Scientist: A phenylalanine on a strand, just after two loop aspartates, marks this site on the target, a DUF4242 domain-containing protein.

The target is: MARKTFLAIHTYKSELAKKNTFESLKNTVRTDYEWADRWNFPKVQCIATWVGTDDFFFCHWEAETEEDIMTTLTENGLDENLITVAYPIIMHINKNECSGRDPYQVWADVKV

The starting minibinder is: MTKREEREALVALRFAYSAFRRSIEEDEDGEVVSEEDVEEFIEDAEEFLEERGIPKDGELFDFSDMVENLRELYRRRR

In silico complex, binder last:
């Protein structure tokens, strides 16, 4: 079970796609508990979303591969309105989740 | 060009579009962004897609929508 952290960039295909995305989410998700449950699949989970007013938004996905994320989006019809690229994340620091570890050890393991 | 490279190119274009839209919206006096700048962006976006073989009106990108929205946004700022 080698899940990785991805930062996904979701962009809207058009202004209509942006509108459709918000309307669909508004109609199917009424609380953040429902959001958390909605994006929880056997091999892929969306952990967090950051939505601004621009023509894109970001999500934290956990998955084995980017392809697993893309397949999940397609199977759920999300790629009808969104174009997505996900980048693997090798290091994440959250102020509220410190453990005393050296967060930059992963850089020592990366070869040039 | 792979499907992923195509998506990445389109994401990059959407970033540029979003940034350009914002520059028009924030140009309250109309002193920074001209009509020529809008048309140049449209031409550059078209060239960006053509250079990569990405169709303007394919299922992945609605170029006409982008053009219409930029021109309308500019008109409202005049």
């Amino acid at each position: 079970m080698a899940r990785k952290t991805f930062l996904a960039i979701h962009t809207y295909k058009s202004e209509l796609a942006k509108k459709n995305t918000f309307e669909s989410l508004k109609n199917t998700v009424r609380t953040d508990y429902e959001w958390a449950d909605r994006w929880n699949f056997p091999k892929v989970q969306c952990i967090a979303t950051w939505v601004g007013t621009d023509d894109f938004f970001f999500c934290h996905w956990e998955a084995e591969t980017e392809e697993d994320i893309m397949t999940t989006l397609t199977e759920n019809g999300l790629d009808e309105n969104l174009i997505t690229v996900a980048y693997p994340i090798i290091m994440h620091i959250n102020k509220n989740e410190c453990s005393g570890r050296d967060p930059y050890q992963v850089w020592a393991d990366v070869k040039v | 060009m792979t499907k992923r490279e195509e998506r990445e190119a389109l994401v990059a274009l959407r970033f540029a579009y979003s940034a350009f839209r914002r520059s028009i919206e924030e140009d309250e006096d109309g002193e920074v962004v001209s009509e020529e700048d809008v048309e140049e962006f449209i031409e550059d976006a078209e060239e960006f897609l053509e250079e990569r073989g990405i169709p303007k009106d394919g299922e992945l990108f609605d170029f006409s929508d982008m053009v219409e929205n930029l021109r309308e946004l500019y008109r409202r700022r005049r």

Colleague: Every structure and outcome here comes from comparing computed models, not from measurement.

Scientist: Say whether R21V, in the binder's first helix, raises binding.

Colleague: It doesn't; predicted binding is about flat. Arg21 forms salt bridges with the target's Glu15 and Asp55 but lies near its positive Lys18. Valine makes no lasting contact, so losing attraction and repulsion together may cancel out. The start remains the working design.

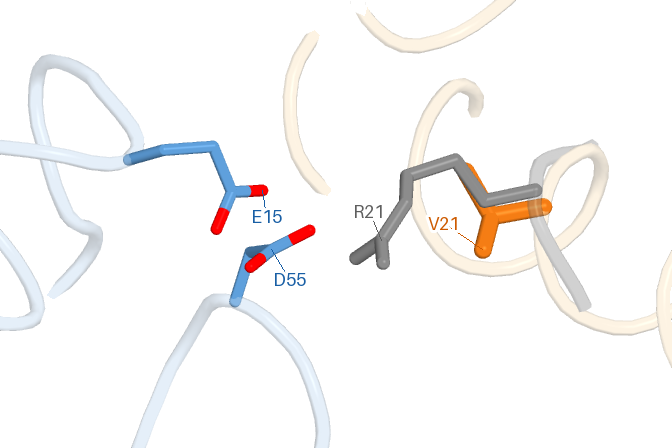
R21V beside target Glu15 and Asp55, with the old side chain gray, the new one orange and target residues blue. In every panel, a dashed line is a polar contact in that particular model; the description keeps to bonds found in a majority of the models.

Scientist: Would a variant with V11I, V32E and G58V bind weaker than the working design, or stronger?

Colleague: Far weaker, by prediction. Val11, in the first helix, sits against the target's Ile9, Thr11 and Val85, while the two loop positions make no stable contact. The variant cannot be placed reliably, and no single edit can be blamed.

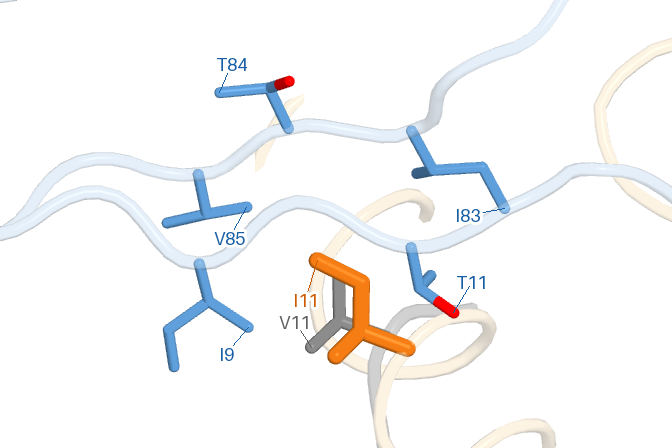
V11I among target Ile9, Thr11, Ile83, Thr84 and Val85.

Scientist: Were the binder to carry L60W, how would it fare?

Colleague: Likely worse than the working design. Leu60, in a binder loop, only grazes the target's Lys13 and Ile83. Tryptophan rests against Lys13 and Asp79, so the contacts don't explain the decline.

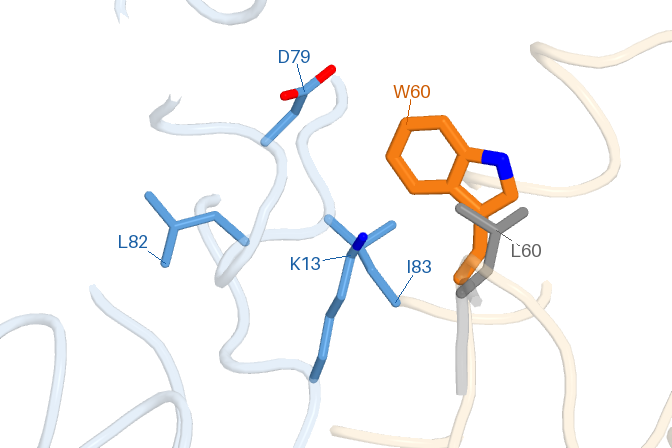
L60W near target Lys13, Asp79, Leu82 and Ile83.

Scientist: Is the variant with R14K, F15W and R22M worth synthesizing for tighter binding?

Colleague: No, it is predicted to bind worse. Along the first helix, Lys14 trades arginine's hydrogen bonds to the backbone of target Tyr12 and Lys13 for a salt bridge with Asp55. Trp15 keeps the target's Ile9 and Phe56 and adds Phe58. Met22 gives up a hydrogen bond to target Thr53 and a salt bridge with Asp54. The polar losses may outweigh the gains, but the edits aren't separated.

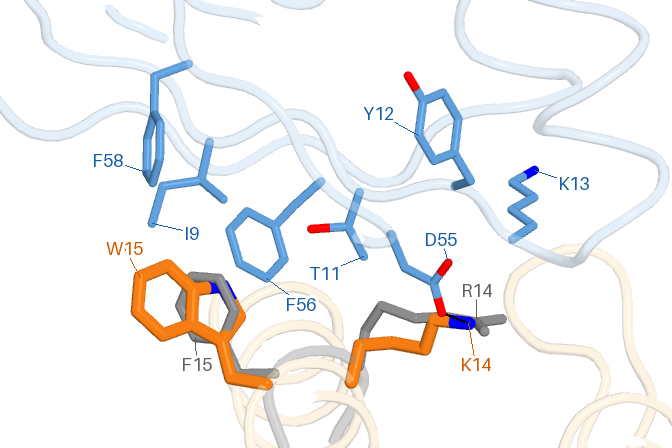
R14K and F15W with target Ile9, Tyr12, Lys13, Asp55, Phe56 and Phe58.

Scientist: Pick the word for binding with Y17N: stronger or weaker?

Colleague: Weaker, in the model. The binder's Tyr17 lies against target Asp55, which the shorter asparagine hardly reaches. The ring probably supplies useful cover over that loop.

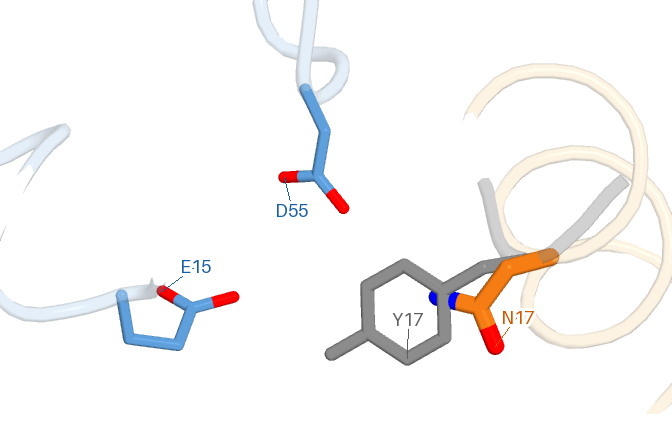
Y17N beside target Glu15 and Asp55.

Scientist: Say whether R21K raises binding.

Colleague: It does, by prediction, and this variant becomes the working design. Lysine keeps both salt bridges, to target Glu15 and Asp55, and in this model avoids the close approach to target Lys18. Unlike valine, it retains the attraction, and its compact charged tip may suit this spot better than arginine's.

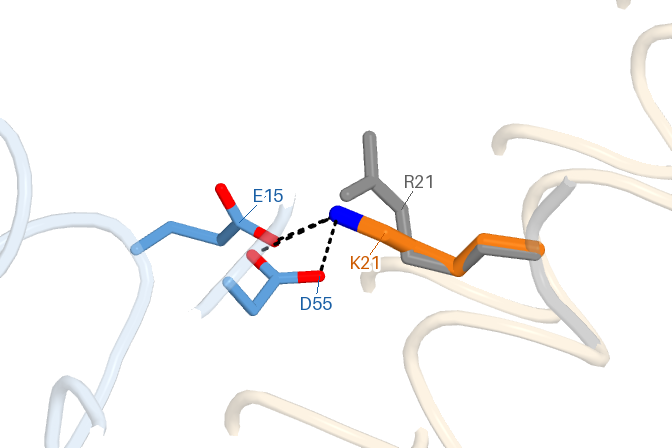
R21K beside target Glu15 and Asp55.

Scientist: Would the A19L variant bind weaker or stronger?

Colleague: Far weaker is the prediction. Neither alanine nor leucine at this first-helix position makes a lasting target contact, so the interface offers no explanation. The extra bulk might disturb the binder's own packing.

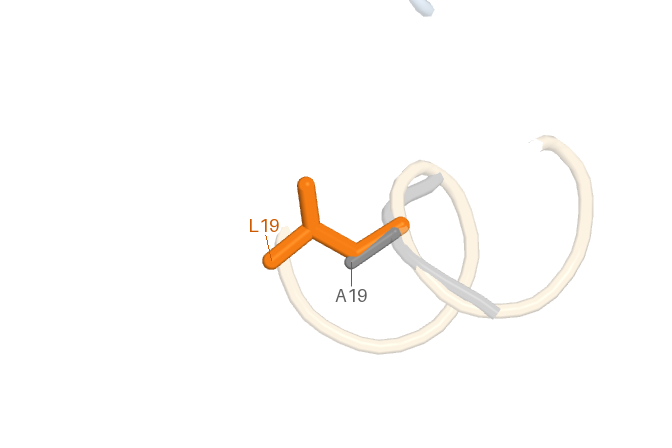
A19L, with no target residue close enough to draw.

Scientist: How would the binder fare with V11A, R14K and S18T?

Colleague: Likely far worse. Val11 fits against the target's Ile9, Thr11, Ile83 and Val85, whereas alanine just brushes Thr11 and Val85. Lys14 keeps arginine's contacts, but Thr18 loses serine's hydrogen bond to target Asp55. The binder's Tyr17 and Lys21 also lose their links to target Glu15. Both nonpolar and polar losses could contribute.

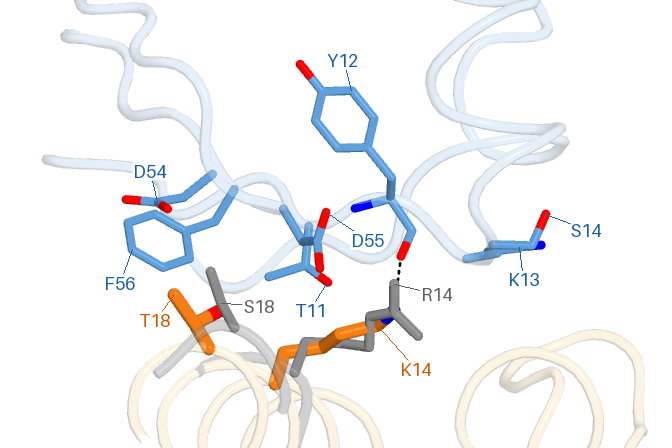
R14K and S18T with target Thr11, Tyr12, Asp54, Asp55 and Phe56.

Scientist: Is E8R worth making if I want tighter binding?

Colleague: No, it is expected to bind far worse. Glu8, in the first helix, lies against target Tyr87 and hydrogen-bonds to it. With arginine, no dependable arrangement of the complex emerges. A carboxylate can accept a hydrogen bond from tyrosine's hydroxyl, a role arginine is unlikely to fill.

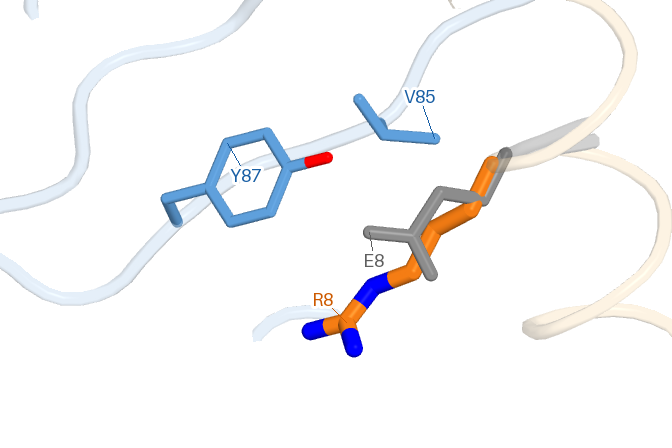
E8R near target Val85 and Tyr87.

Scientist: Stronger or weaker for L60F?

Colleague: Weaker, as modelled. In the working design, Leu60 leans on target Ile83, while phenylalanine only skims that residue and Lys13. As with tryptophan, an aromatic ring may fit this loop position poorly.

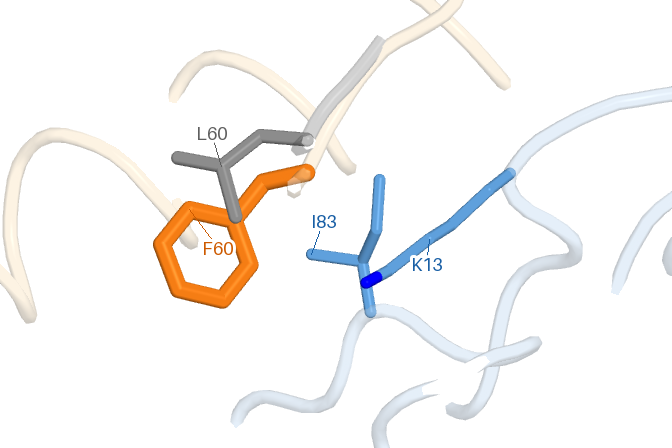
L60F near target Lys13 and Ile83.

Scientist: Does V11P raise binding?

Colleague: It doesn't; predicted binding falls sharply. Valine sits on the target's strands at Ile9, Thr11, Ile83 and Val85, but the proline variant has no trustworthy placement. Proline lacks the backbone hydrogen a helix needs and may distort the main binding helix.

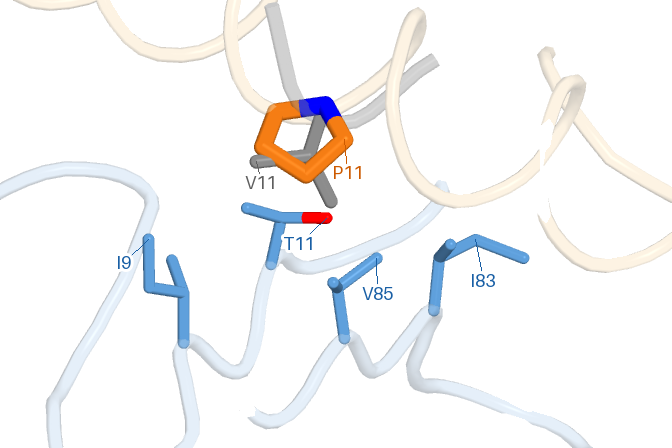
V11P among target Ile9, Thr11, Ile83 and Val85.

Scientist: Would E8K bind weaker than the working design, or stronger?

Colleague: Much weaker, by prediction. Lysine touches target Val85 but loses both the hydrogen bond and the packing with Tyr87. Together with E8R, that suggests this position needs an acceptor, tolerates positive charge badly, or both.

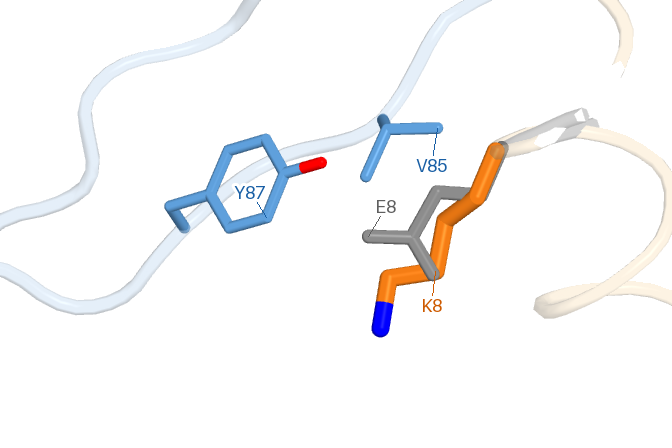
E8K near target Val85 and Tyr87.

Scientist: Were the binder to carry R4N, how would it do?

Colleague: Likely far worse. Arg4, early in the first helix, forms a salt bridge with target Glu66 and a hydrogen bond to the backbone of Ala86. Asparagine makes neither, and the binder's Arg7 loses its own bridge to Glu66. Both reach and charge seem to matter.

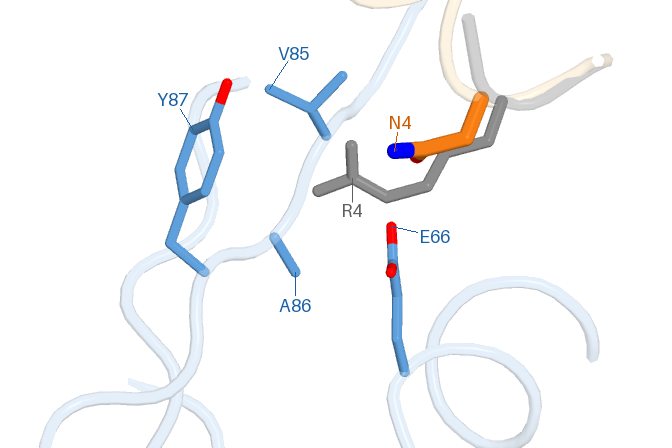
R4N with target Glu66, Val85, Ala86 and Tyr87.

Scientist: Is R7Y worth synthesizing for tighter binding?

Colleague: Yes, predicted binding improves, and it joins R21K in the working design. Tyrosine keeps the packing against target Met70 and Ile83 but drops the salt bridge to Glu66 and the hydrogen bond to Thr84's backbone. The ring may suit that nonpolar patch. Contacts shift elsewhere too, with binder Arg14 gaining the target's Asp55 and Lys13 backbone, so the cause is uncertain.

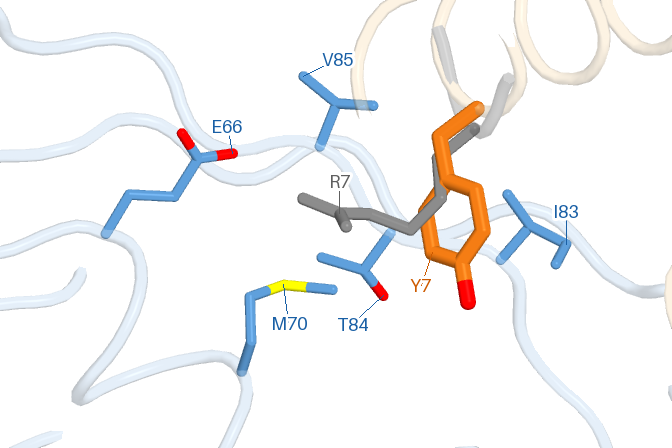
R7Y with target Glu66, Met70, Ile83 and Thr84.

Scientist: Which word fits L60E, stronger or weaker?

Colleague: Weaker, in the prediction. Glutamate meets target Ile83 as leucine does, but putting a charge against that nonpolar side chain is probably costly. The binder's Arg14 also loses contact with target Asp55.

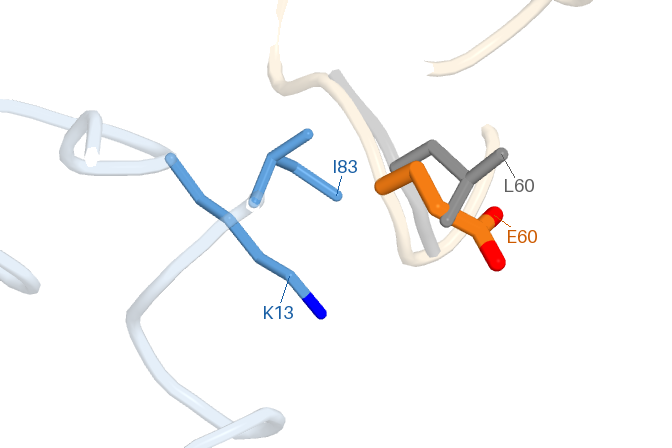
L60E near target Lys13 and Ile83.

Scientist: Say whether Y7R, F15M and E31D together raise binding.

Colleague: They do, as computed, and all three enter the working design. Arg7 regains its bonds to target Glu66 and the Thr84 backbone. Met15 touches target Ile9 and Phe56 as phenylalanine does, and loop residue 31 makes no lasting contact either way. The binder's Val11 recovers target Ile9 and Ile83. Since Y7R undoes a favorable edit, the gain plausibly involves the others, perhaps methionine's flexibility, but neither is tested alone.

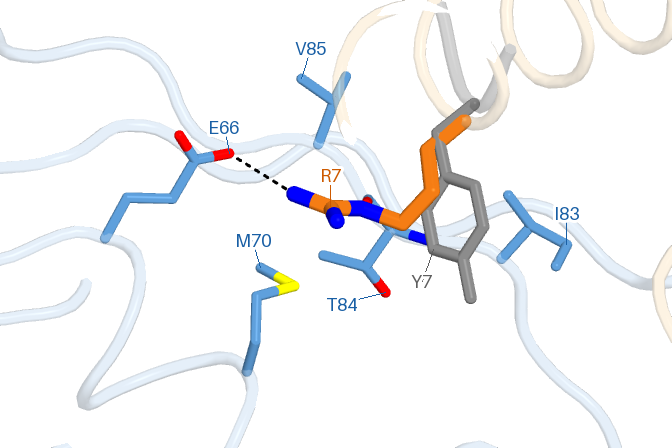
Y7R with target Glu66, Met70, Ile83 and Thr84.

Scientist: On this working design, would A19L bind weaker or stronger?

Colleague: Weaker, the model suggests. Leucine now reaches target Phe56, which alanine doesn't, but target Asp55 loses its packing with binder Tyr17 and a hydrogen bond from binder Ser18. Leucine does poorly in both backgrounds, so there may be little room here.

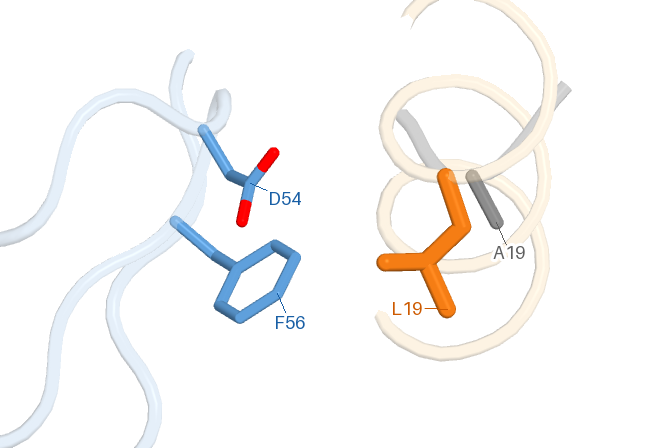
A19L near target Asp54 and Phe56.

Scientist: Which design comes out best overall?

Colleague: The one carrying F15M, R21K and E31D. It is predicted to bind far better than the start, with a confidently modelled interface.

Its sequence is: MTKREEREALVALRMAYSAFKRSIEEDEDGDVVSEEDVEEFIEDAEEFLEERGIPKDGELFDFSDMVENLRELYRRRR

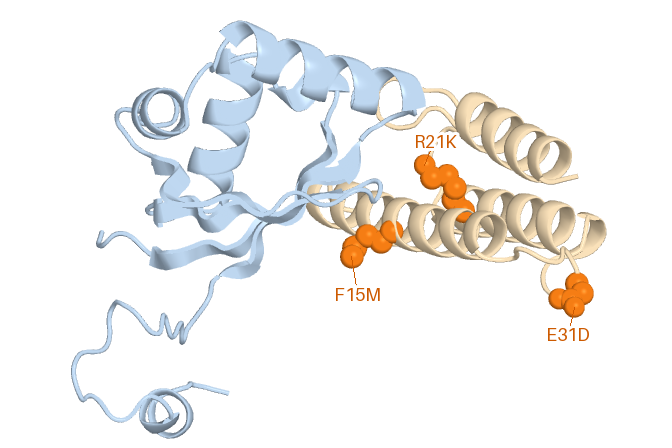
The final complex, with the target pale blue, the binder pale orange and side chains that differ from the start as orange spheres.

Scientist: What does this target want from a binder?

Colleague: The predictions favor a helix with a nonpolar middle and polar anchors on either side. At one end, binder position 4 needs a long positive side chain for target Glu66, and position 8 an acceptor such as glutamate for target Tyr87. Position 7 can cover target Met70 and Ile83 with arginine or tyrosine. In the middle, the binder's Val11 and a methionine or phenylalanine at 15 lie on the target's strands, while its Arg14 bonds to the target backbone.

Farther along, the target's acidic Glu15, Asp54 and Asp55 are met by the binder's Tyr17, Ser18, Lys21 and Arg22. Lysine is favored over arginine at 21, although it too lies near target Lys18 in the final model, so relief of repulsion is a doubtful explanation.

In the binder, the predictions argue against positive charge at 8, proline at 11, asparagine at 4 or 17, leucine in place of Ala19, and an aromatic or acidic replacement for Leu60.